# Side-chain swaps in a minibinder against UPF0102 protein DSY50_07810

The target is DSY50_07810, a bacterial protein of the UPF0102 family; the sequence shown may be one domain of it.

Target sequence: MLSFTRTLKHDFSGSTVKAGKTGEDLAVQYLLKKKCVILQRNYRRRSGEIDIVVKDGLDLVFVEVKTRRSHSFGTPFEAVSLKKQRQISKVALVYLTEHNFHDQPIRFDVIAISVEGKKAHVELLKNAFEYCG

Starting minibinder, 93 residues: MSFKEIFESILKSMFRLEKGGEKAQKEAIELQNEAVELIRENPEEFKEYMRRVMKESSNKEEYRSLFLMMFDLLESEGGDELVKELEEVLESV

Predicted structure:
């Protein structure tokens, strides 16, 4: 469990990989630790993209990952813009249609990744927004 | 219902004040299903509608987003050939 945190500290300082990609890996590890089942990463369609799709108990959860480089811990992360909420909502409906989900409970979460020095802080905001559309 | 009426209804539902959650989701699915069926039944009329909207509308980016969503929905139900034609129209405008 704690080994994930130590590994992440080293990757941020020396990697050519963009922070967004590293942040998504952190988000996946966080969700796995929370006993979520990862169903899809980088679900891309003409209408937009969903970073991660998971099952959390009975809920199908669409997760947006936000990465910040230098911010103090405890600072409120920026809300997902209304435009982005609408885009995610549209792509979520496409996902539901493709997988033939009918009365599936859904939820929209945000994971904020903050990097301060060599440490990464992962925050989950459950039900960050409701279906917009 | 005409293409104009159904797509204006979809846009209107996206801008309403209240976040409806499950209720809004159900309503959106019903409007989308109606739009998809209308497109399948009237593809040439839809092509002309897209051309007109992209030429005349002040909300081009929002309509483009909705059209791309329709293409995704059509393709998920086996409309690959039609979607290819629709994409060509959208790219030409």
């Amino acid at each position: 469990m704690l080994s994930f945190t130590r590994t992440l500290k080293h990757d941020f300082s020396g990697s050519t990989v963009k922070a967004g990609k590293t942040g998504e890996d952190l988000a996946v590890q966080y969700l796995l630790k929370k006993k979520c089942v990862i169903l899809q990463r980088n679900y891309r369609r003409r209408s937009g993209e969903i970073d991660i799709v998971v099952k959390d108990g009975l809920d199908l959860v669409f997760v947006e990952v936000k990465t910040r480089r230098s911010h103090s811990f405890g600072t409120p992360f920026e809300a997902v813009s209304l435009k982005k909420q609408r885009q995610i909502s549209k792509v979520a409906l496409v996902y539901l249609t493709e997988h033939n989900f009918h009365d599936q409970p859904i939820r929209f979460d945000v994971i904020a990744i903050s990097v301060e020095g060599k440490k990464a802080h992962v925050e989950l905001l459950k039900n960050a927004f409701e279906y917009c559309g | 219902m005409s293409f104009k009426e159904i797509f204006e209804s979809i846009l209107k539902s996206m801008f309403r004040l209240e976040k409806g959650g499950e209720k809004a989701q159900k309503e959106a699915i019903e409007l989308q299903n109606e739009a998809v069926e209308l497109i399948r039944e009237n593809p040439e009329e839809f092509k002309e509608y897209m051309r007109r909207v992209m030429k005349e509308s002040s909300n081009k980016e929002e309509y483009r987003s909705l059209f791309l969503m329709m293409f995704d929905l059509l393709e998920s139900e086996g409309g690959d050939e039609l979607v290819k034609e629709l994409e060509e129209v959208l790219e030409s405008v």

The site comprises a target helix including K90 to E98, the following loop and strand through I106, a stretch from Y43 to S47, and the tail from Y131 to G133. All structures and binding changes here are computed, and none is confirmed by measurement. Each trial makes swaps in the template, the best binder so far, and is judged against it.

## Trial 1: F71M and D72E

Can F71M with D72E be regarded as beneficial for engaging the target?

Result: No, the pair is predicted to be detrimental. In binder helix 4, an aromatic ring becomes a flexible chain and an acid grows longer. Neither design can be placed reliably on the target, so contacts offer no explanation. The starting design remains the template.

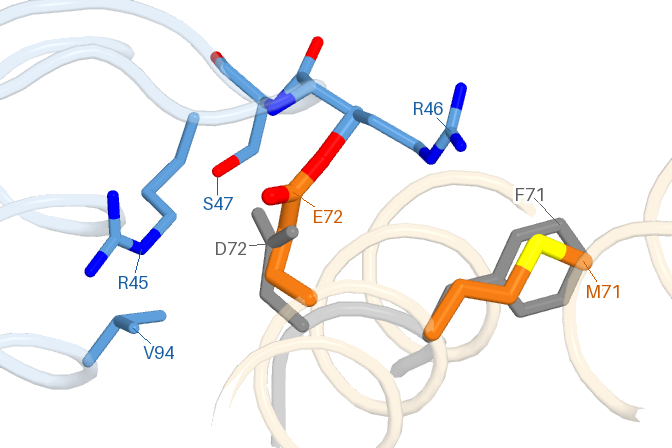
Binder swaps F71M and D72E near target R45, R46, S47 and V94, with old side chains gray, new ones orange and target residues blue. Each close-up shows one of several predicted models, with close polar atoms joined by dashes; the text follows the consensus of the predictions, so the two can differ.

## Trial 2: D72P

Would the D72P variant outcompete the template for the target?

Result: No, it is predicted to lose. Proline lacks the backbone NH that a helix uses for hydrogen bonding, so it may disturb binder helix 4. Both placements are again too uncertain to interpret, and D72 stays.

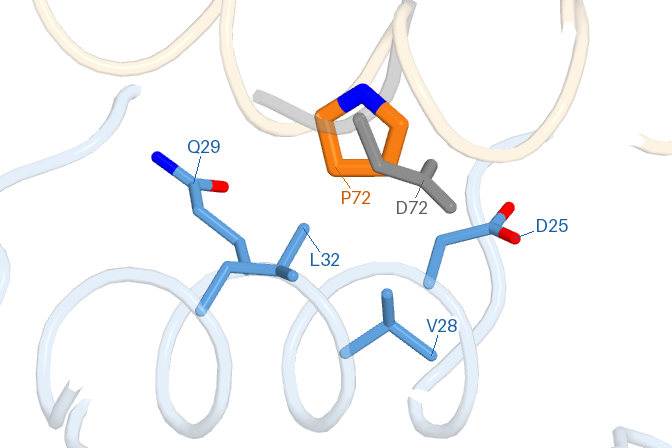
Binder D72P with target D25, V28, Q29 and L32, the old binder laid onto the new pose.

## Trial 3: M14Q

What happens to binding in the M14Q variant?

Result: Predicted binding goes up sharply. The binder now has a credible position, with Q14 in helix 1 touching target G133 and making a backbone hydrogen bond to target R86. A backbone bond does not require glutamine, so the gain may reflect the whole binder settling into place. M14Q enters the template.

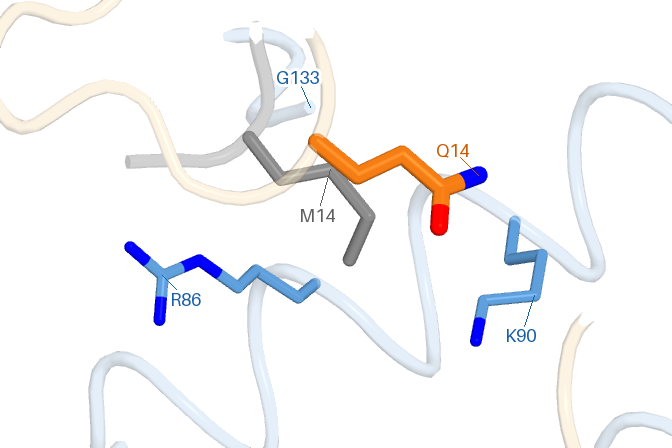
Binder M14Q with target R86, K90 and G133.

## Trial 4: S76L

Can you explain what S76L does to binding?

Result: It enhances predicted binding. Serine in binder helix 4 touches only target E98, whereas leucine also reaches target T97. The larger nonpolar chain plausibly covers more of the target helix in this setting. S76L is carried forward.

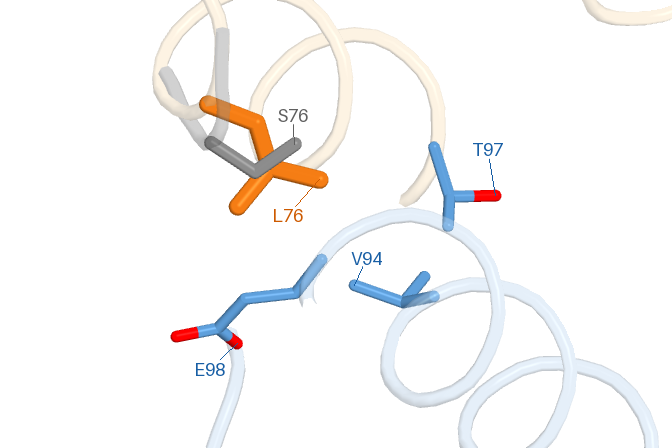
Binder S76L with target V94, T97 and E98.

## Trial 5: Q25E and D72Y

True or false: Q25E with D72Y weakens binding?

Result: True, predicted binding is far weaker, and the binder no longer docks convincingly. In the template, Q25 in helix 2 lies against target I106 and Y131. Binder D72 contacts target R45 and V94, forms a salt bridge with R46, and hydrogen-bonds to S47 and the backbone of R46 and S47.

A bulky, neutral tyrosine is unlikely to reproduce that network, while E25 would bring charge to a largely nonpolar patch. Either could be responsible, and neither is kept.

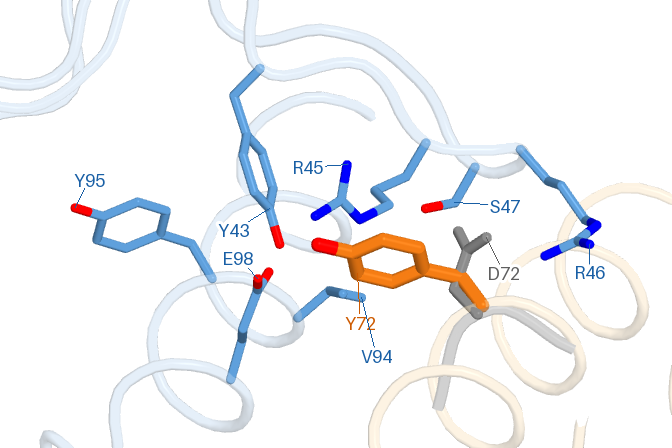
Binder D72Y with target Y43, R45, R46, S47, V94, Y95 and E98, the variant laid onto the earlier design's pose.

## Trial 6: Q25L and L76A

May I ask whether Q25L with L76A is bad news for binding?

Result: It is predicted to be neither good nor bad. Binder L25 retains target I106 and Y131 and adds L93. Binder A76 retains target E98 but gives up T97, and binder M69 leaves target V94. Gains and losses in nonpolar contact may cancel. The template stands.

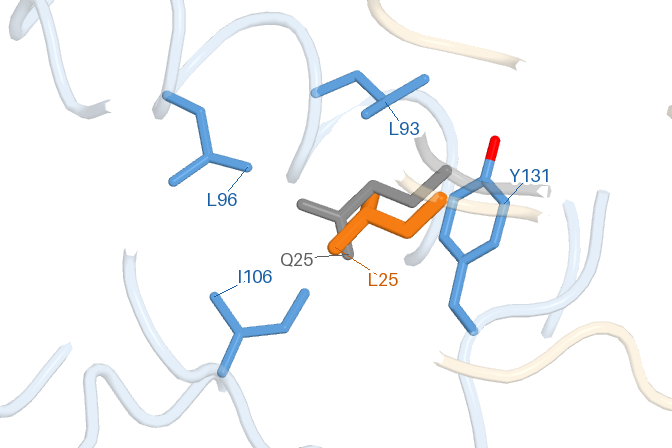
Binder Q25L with target L93, L96, I106 and Y131.

## Trial 7: Q14M and L68I

Can Q14M with L68I be regarded as beneficial?

Result: Yes, the modelled effect is beneficial. The restored methionine trades the hydrogen bond to target R86 for contact with target L93, a natural nonpolar partner, and still touches G133. Binder I68 in helix 4 meets target R46, as leucine did.

The binder also shifts. Its L17 reaches target Y131, its E18 bonds to the target G133 backbone and its E22 meets target P105, while its F15 and A24 leave target R86 and Y131. Both swaps are kept, with no way to divide the credit. Glutamine at 14 is evidently dispensable in this setting.

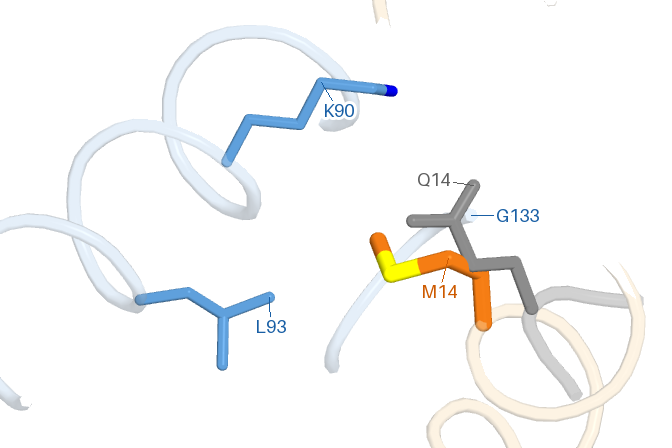
Binder Q14M with target K90, L93 and G133, the old binder laid onto the new pose.

## Trial 8: K26R, E27D and N33Q

Would the K26R, E27D, N33Q variant outcompete the template?

Result: No, it is expected to lose badly. All three swaps lie in binder helix 2. R26 turns a glancing contact with target H102 and D103 into a salt bridge with D103. Position 27 has no lasting target contact either way, and Q33 grazes target T97, where N33 also grazed H102.

Binder E62 gains a salt bridge with target R86, but binder M14 leaves target L93, and the hydrogen bonds from binder E18 and Q25 to target G133 and Y131 vanish. New salt bridges apparently cannot offset these losses. The swaps are dropped.

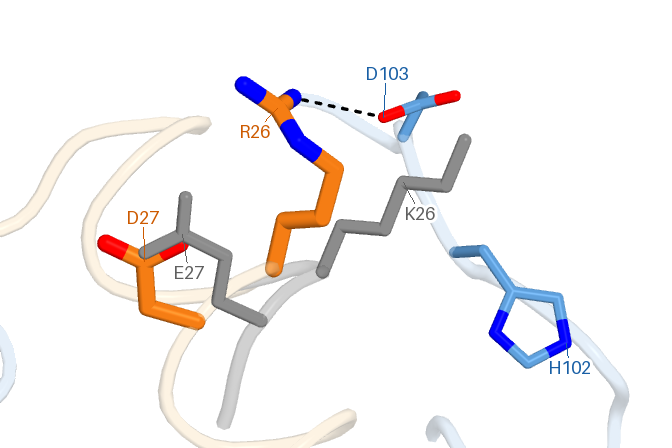
Binder K26R and E27D with target H102 and D103.

## Trial 9: M14Q, N33I and L76Q

What happens to binding with M14Q, N33I and L76Q?

Result: It is predicted to stay put. Binder Q14 holds target L93 but loses G133, I33 rests more firmly on target T97, and Q76 exchanges T97 for a hydrogen bond to target R45. Binder Q25 moves its hydrogen bond from target Y131 to the F101 backbone. This looks like an even trade, and the template is unchanged.

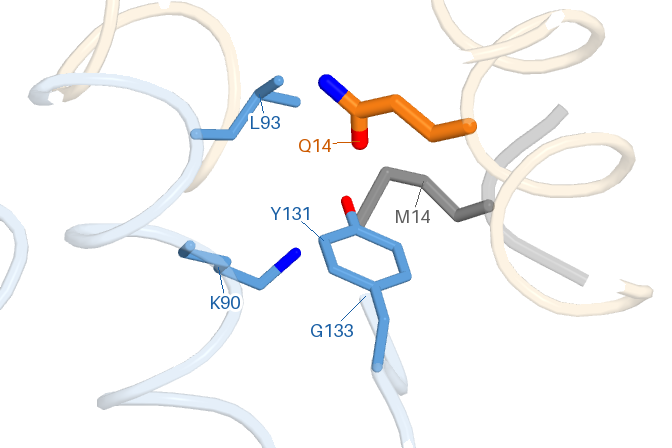
Binder M14Q with target K90, L93, Y131 and G133.

## Trial 10: N33Q

How would you describe the effect of N33Q alone?

Result: It severely impairs predicted binding. The longer amide only brushes target T97 and finds no hydrogen-bond partner on the target. Binder Q25 loses its bonds to target Y131 and the H102 backbone, and binder E22 leaves target P105. With these neighbours, glutamine may unsettle helix 2, which could also account for trial 8. N33 stays.

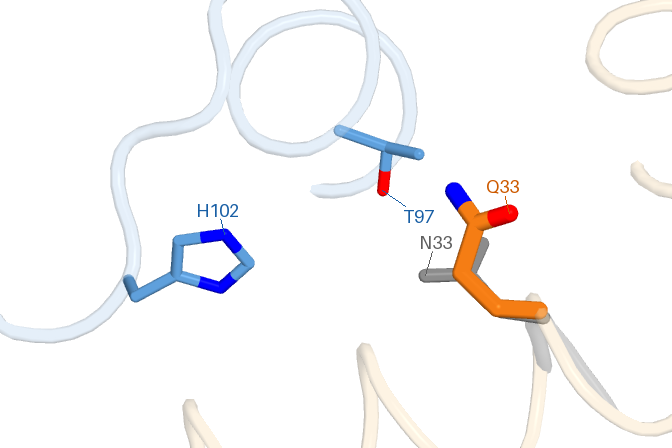
Binder N33Q with target T97 and H102.

## Trial 11: E75D

True or false: E75D weakens binding?

Result: True, computed binding is far weaker. Both acids form a salt bridge from binder helix 4 to target R46. However, binder M14, L17 and E18 lose their links to target L93, Y131 and G133, although binder Q25 and A28 gain target I106 and Y131. The shorter acid may preserve its bridge by pulling the binder out of position. E75 stays.

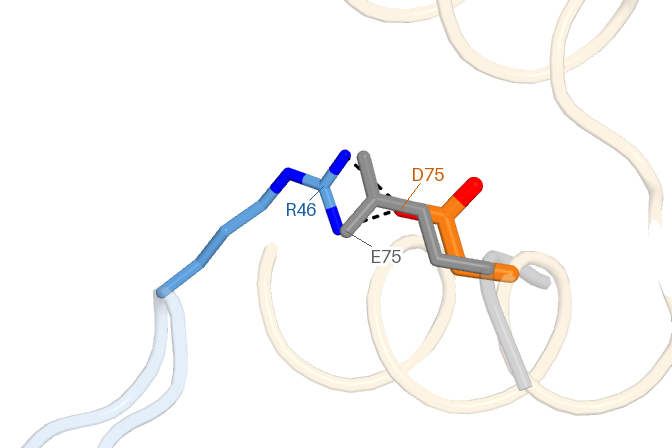
Binder E75D with target R46.

## Trial 12: I29V, N33Q and E77Q

Are I29V, N33Q and E77Q together bad news for binding?

Result: No, the prediction is good news. The smaller V29 in binder helix 2 keeps target L96 and H102 and exchanges L93 for T97. Binder Q33 now lies against target T97 and hydrogen-bonds to its backbone and to N100. Binder Q25 turns from target Y131 toward the F101 backbone and H102. Position 77 has no persistent target contact before or after.

Since N33Q fares poorly alone, its value depends on its companions. Valine one turn away may let glutamine reach its partners, though a role for E77Q cannot be excluded. All three join the template.

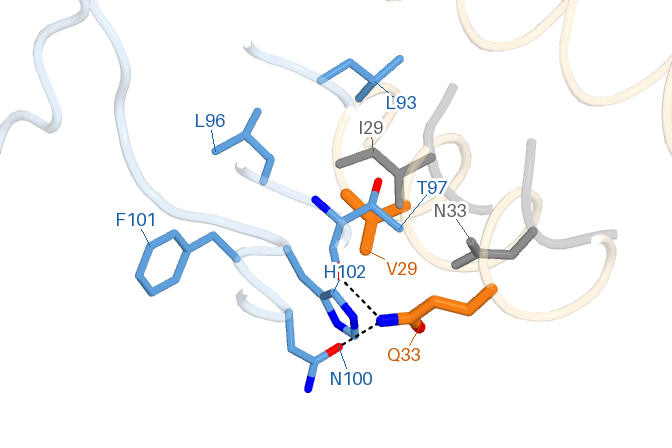
Binder I29V and N33Q with target L93, L96, T97, N100, F101 and H102.

## Trial 13: E18H, Q32R and L76Y

Can E18H, Q32R and L76Y be regarded as beneficial?

Result: No, they are predicted to be detrimental. Binder H18 keeps target C132 but loses Y131. Binder R32 only skims target L93, which Q32 lay against, and T97. Binder Y76 keeps target E98 but loses the R45 contact that leucine makes in this template.

Binder M14 and A28 also leave target L93, and binder V29 leaves T97. Binder L17 reaching L93 and D72 bridging to target R46 apparently do not compensate. The bulkier side chains may fit less closely, but none is tested alone. The template stands.

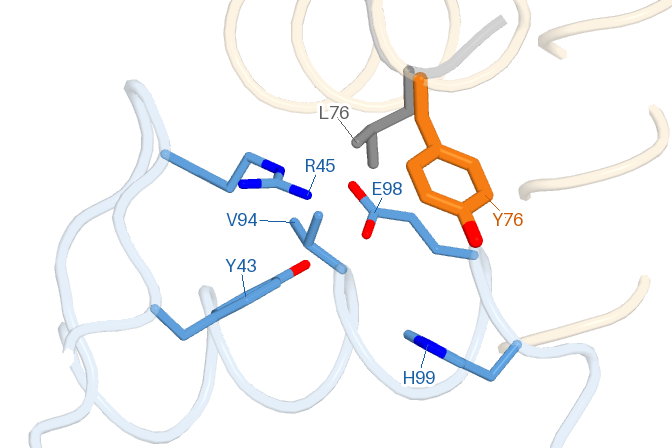
Binder L76Y with target Y43, R45, V94, E98 and H99.

## Trial 14: K26R

Would the K26R variant outcompete the template?

Result: Probably not; the two are modelled as evenly matched. Either binder residue lies against target H102 and shares a backbone-to-backbone hydrogen bond with it. Arginine adds a salt bridge to target D103, but such pairs often bring little when water competes for the charges. K26 stays.

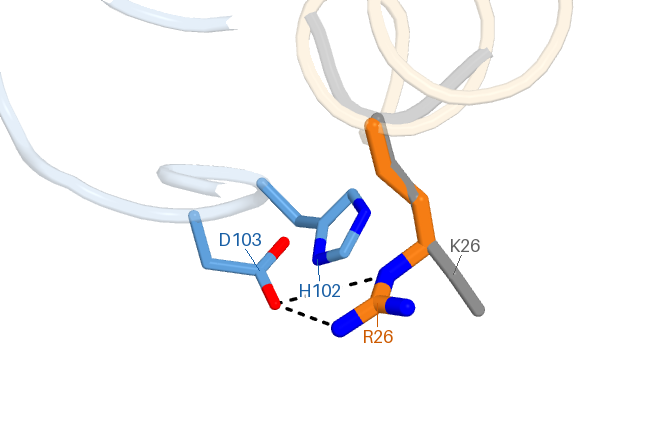
Binder K26R with target H102 and D103.

## Trial 15: E18K, Q25I and Q32M

What happens to binding with E18K, Q25I and Q32M?

Result: It is expected to hold level. Binder K18 adds a hydrogen bond to the target G133 backbone, and binder M32 adds target T97 to L93. Binder I25 exchanges target L96 for I106 and cannot make glutamine's bonds to the target F101 and Q104 backbone. Binder K26 also loses its bond to target H102. The changes seem to balance, and none is adopted.

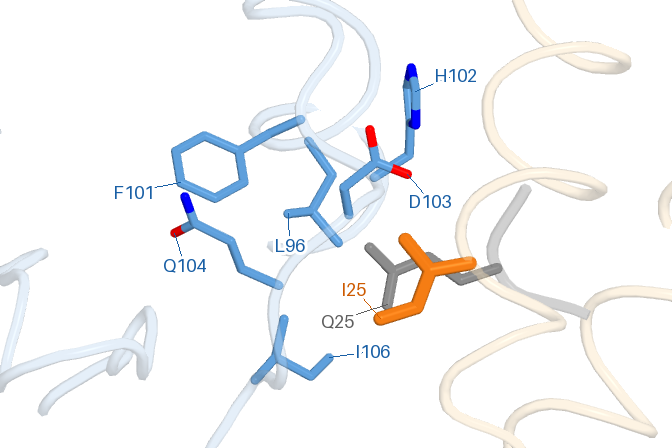
Binder Q25I with target L96, F101, H102, D103, Q104 and I106.

## Trial 16: Y63F and S65D

What do Y63F and S65D do to binding?

Result: They leave predicted binding about unchanged. In binder helix 4, position 63 makes no regular target contact, while D65 replaces serine's hydrogen bond to target K90 with a salt bridge. Binder Q32 gains a hydrogen bond to target T97. K90 seems content with either small polar partner, and the template stands.

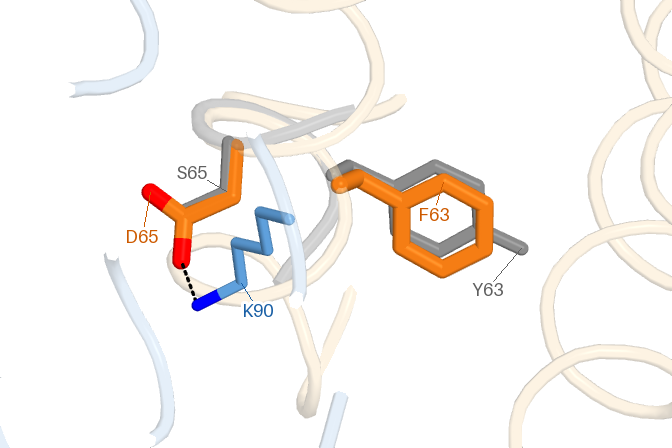
Binder S65D and Y63F with target K90.

## Trial 17: E18Q

True or false: E18Q weakens binding?

Result: False; computed binding barely shifts. The amide touches target Y131 and C132 just as the acid does, suggesting that charge matters little here. The bond from binder Q32 to target T97 appears again without evident benefit. E18 stays.

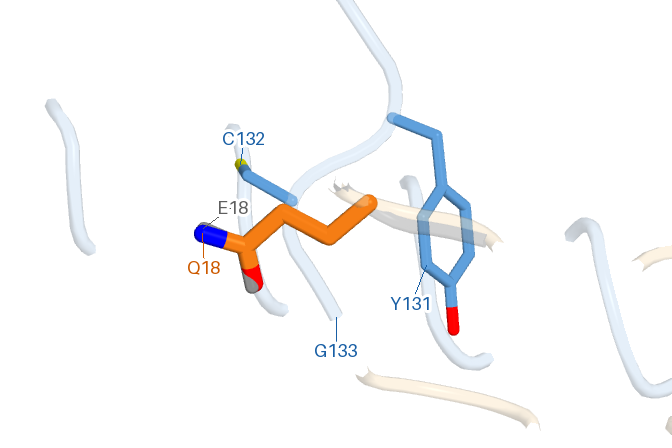
Binder E18Q with target Y131, C132 and G133.

## Trial 18: F15D and M50I

May I ask whether F15D with M50I is bad news for binding?

Result: Neither good nor bad, by prediction. These positions, in binder helices 1 and 3, make no sustained target contact before or after, which probably explains the tolerance. Binder Q32 again bonds to target T97. Neither swap is kept.

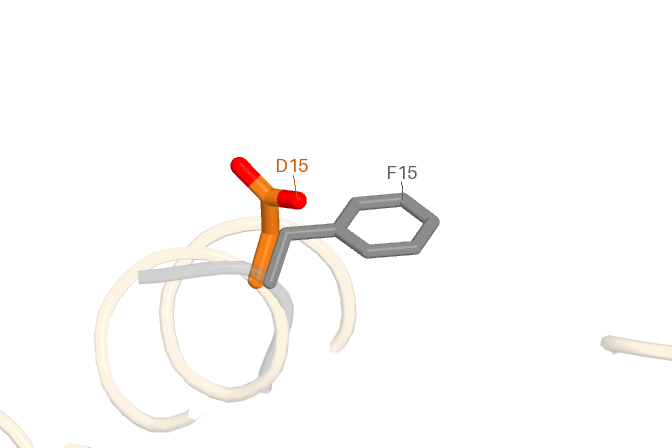
Binder F15D, with no target residue close enough to be drawn.

## The final design and what the target favors

The best design comes from trial 12. It carries I29V, N33Q, L68I, S76L and E77Q, with position 14 back at methionine. Its modelled interface is well defined, and its predicted binding is far better than the start's.

Final sequence: MSFKEIFESILKSMFRLEKGGEKAQKEAVELQQEAVELIRENPEEFKEYMRRVMKESSNKEEYRSLFIMMFDLLELQGGDELVKELEEVLESV

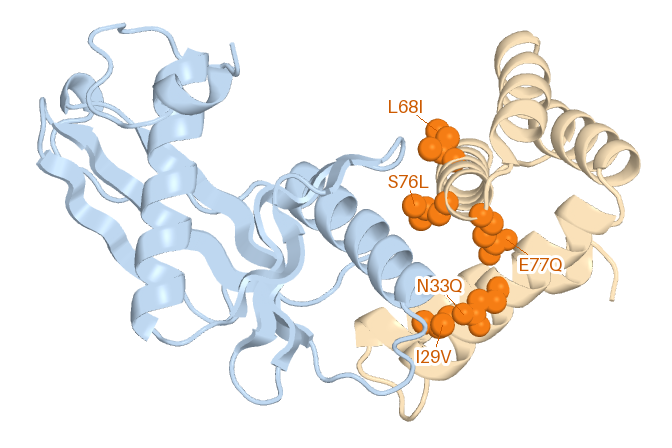
The final complex, with the target pale blue, the binder pale orange and side chains that differ from the start as orange spheres.

The predictions favor mostly nonpolar cover for target L93, V94, L96 and T97, supplied by binder M14, A28, V29, M69 and L73. At binder 76, leucine improves on serine and ends up beside target R45 and E98.

Around target R46 and S47, they favor acids of the existing lengths, aspartate at binder 72 and glutamate at 75, supported by I68 and E87. Along target T97 to Q104, they favor hydrogen bonds to the backbone from binder Q25, K26 and Q33, the last in company with V29 and Q77. Binder 65 can be serine or aspartate opposite target K90, and binder 18 and 26 tolerate conservative swaps.

The predictions argue against shortening binder E75, replacing D72 (isolated only for proline), introducing Q33 alone, or combining bulky swaps at 18, 32 and 76. They give little reward to extra salt bridges, especially when established contacts are lost in return.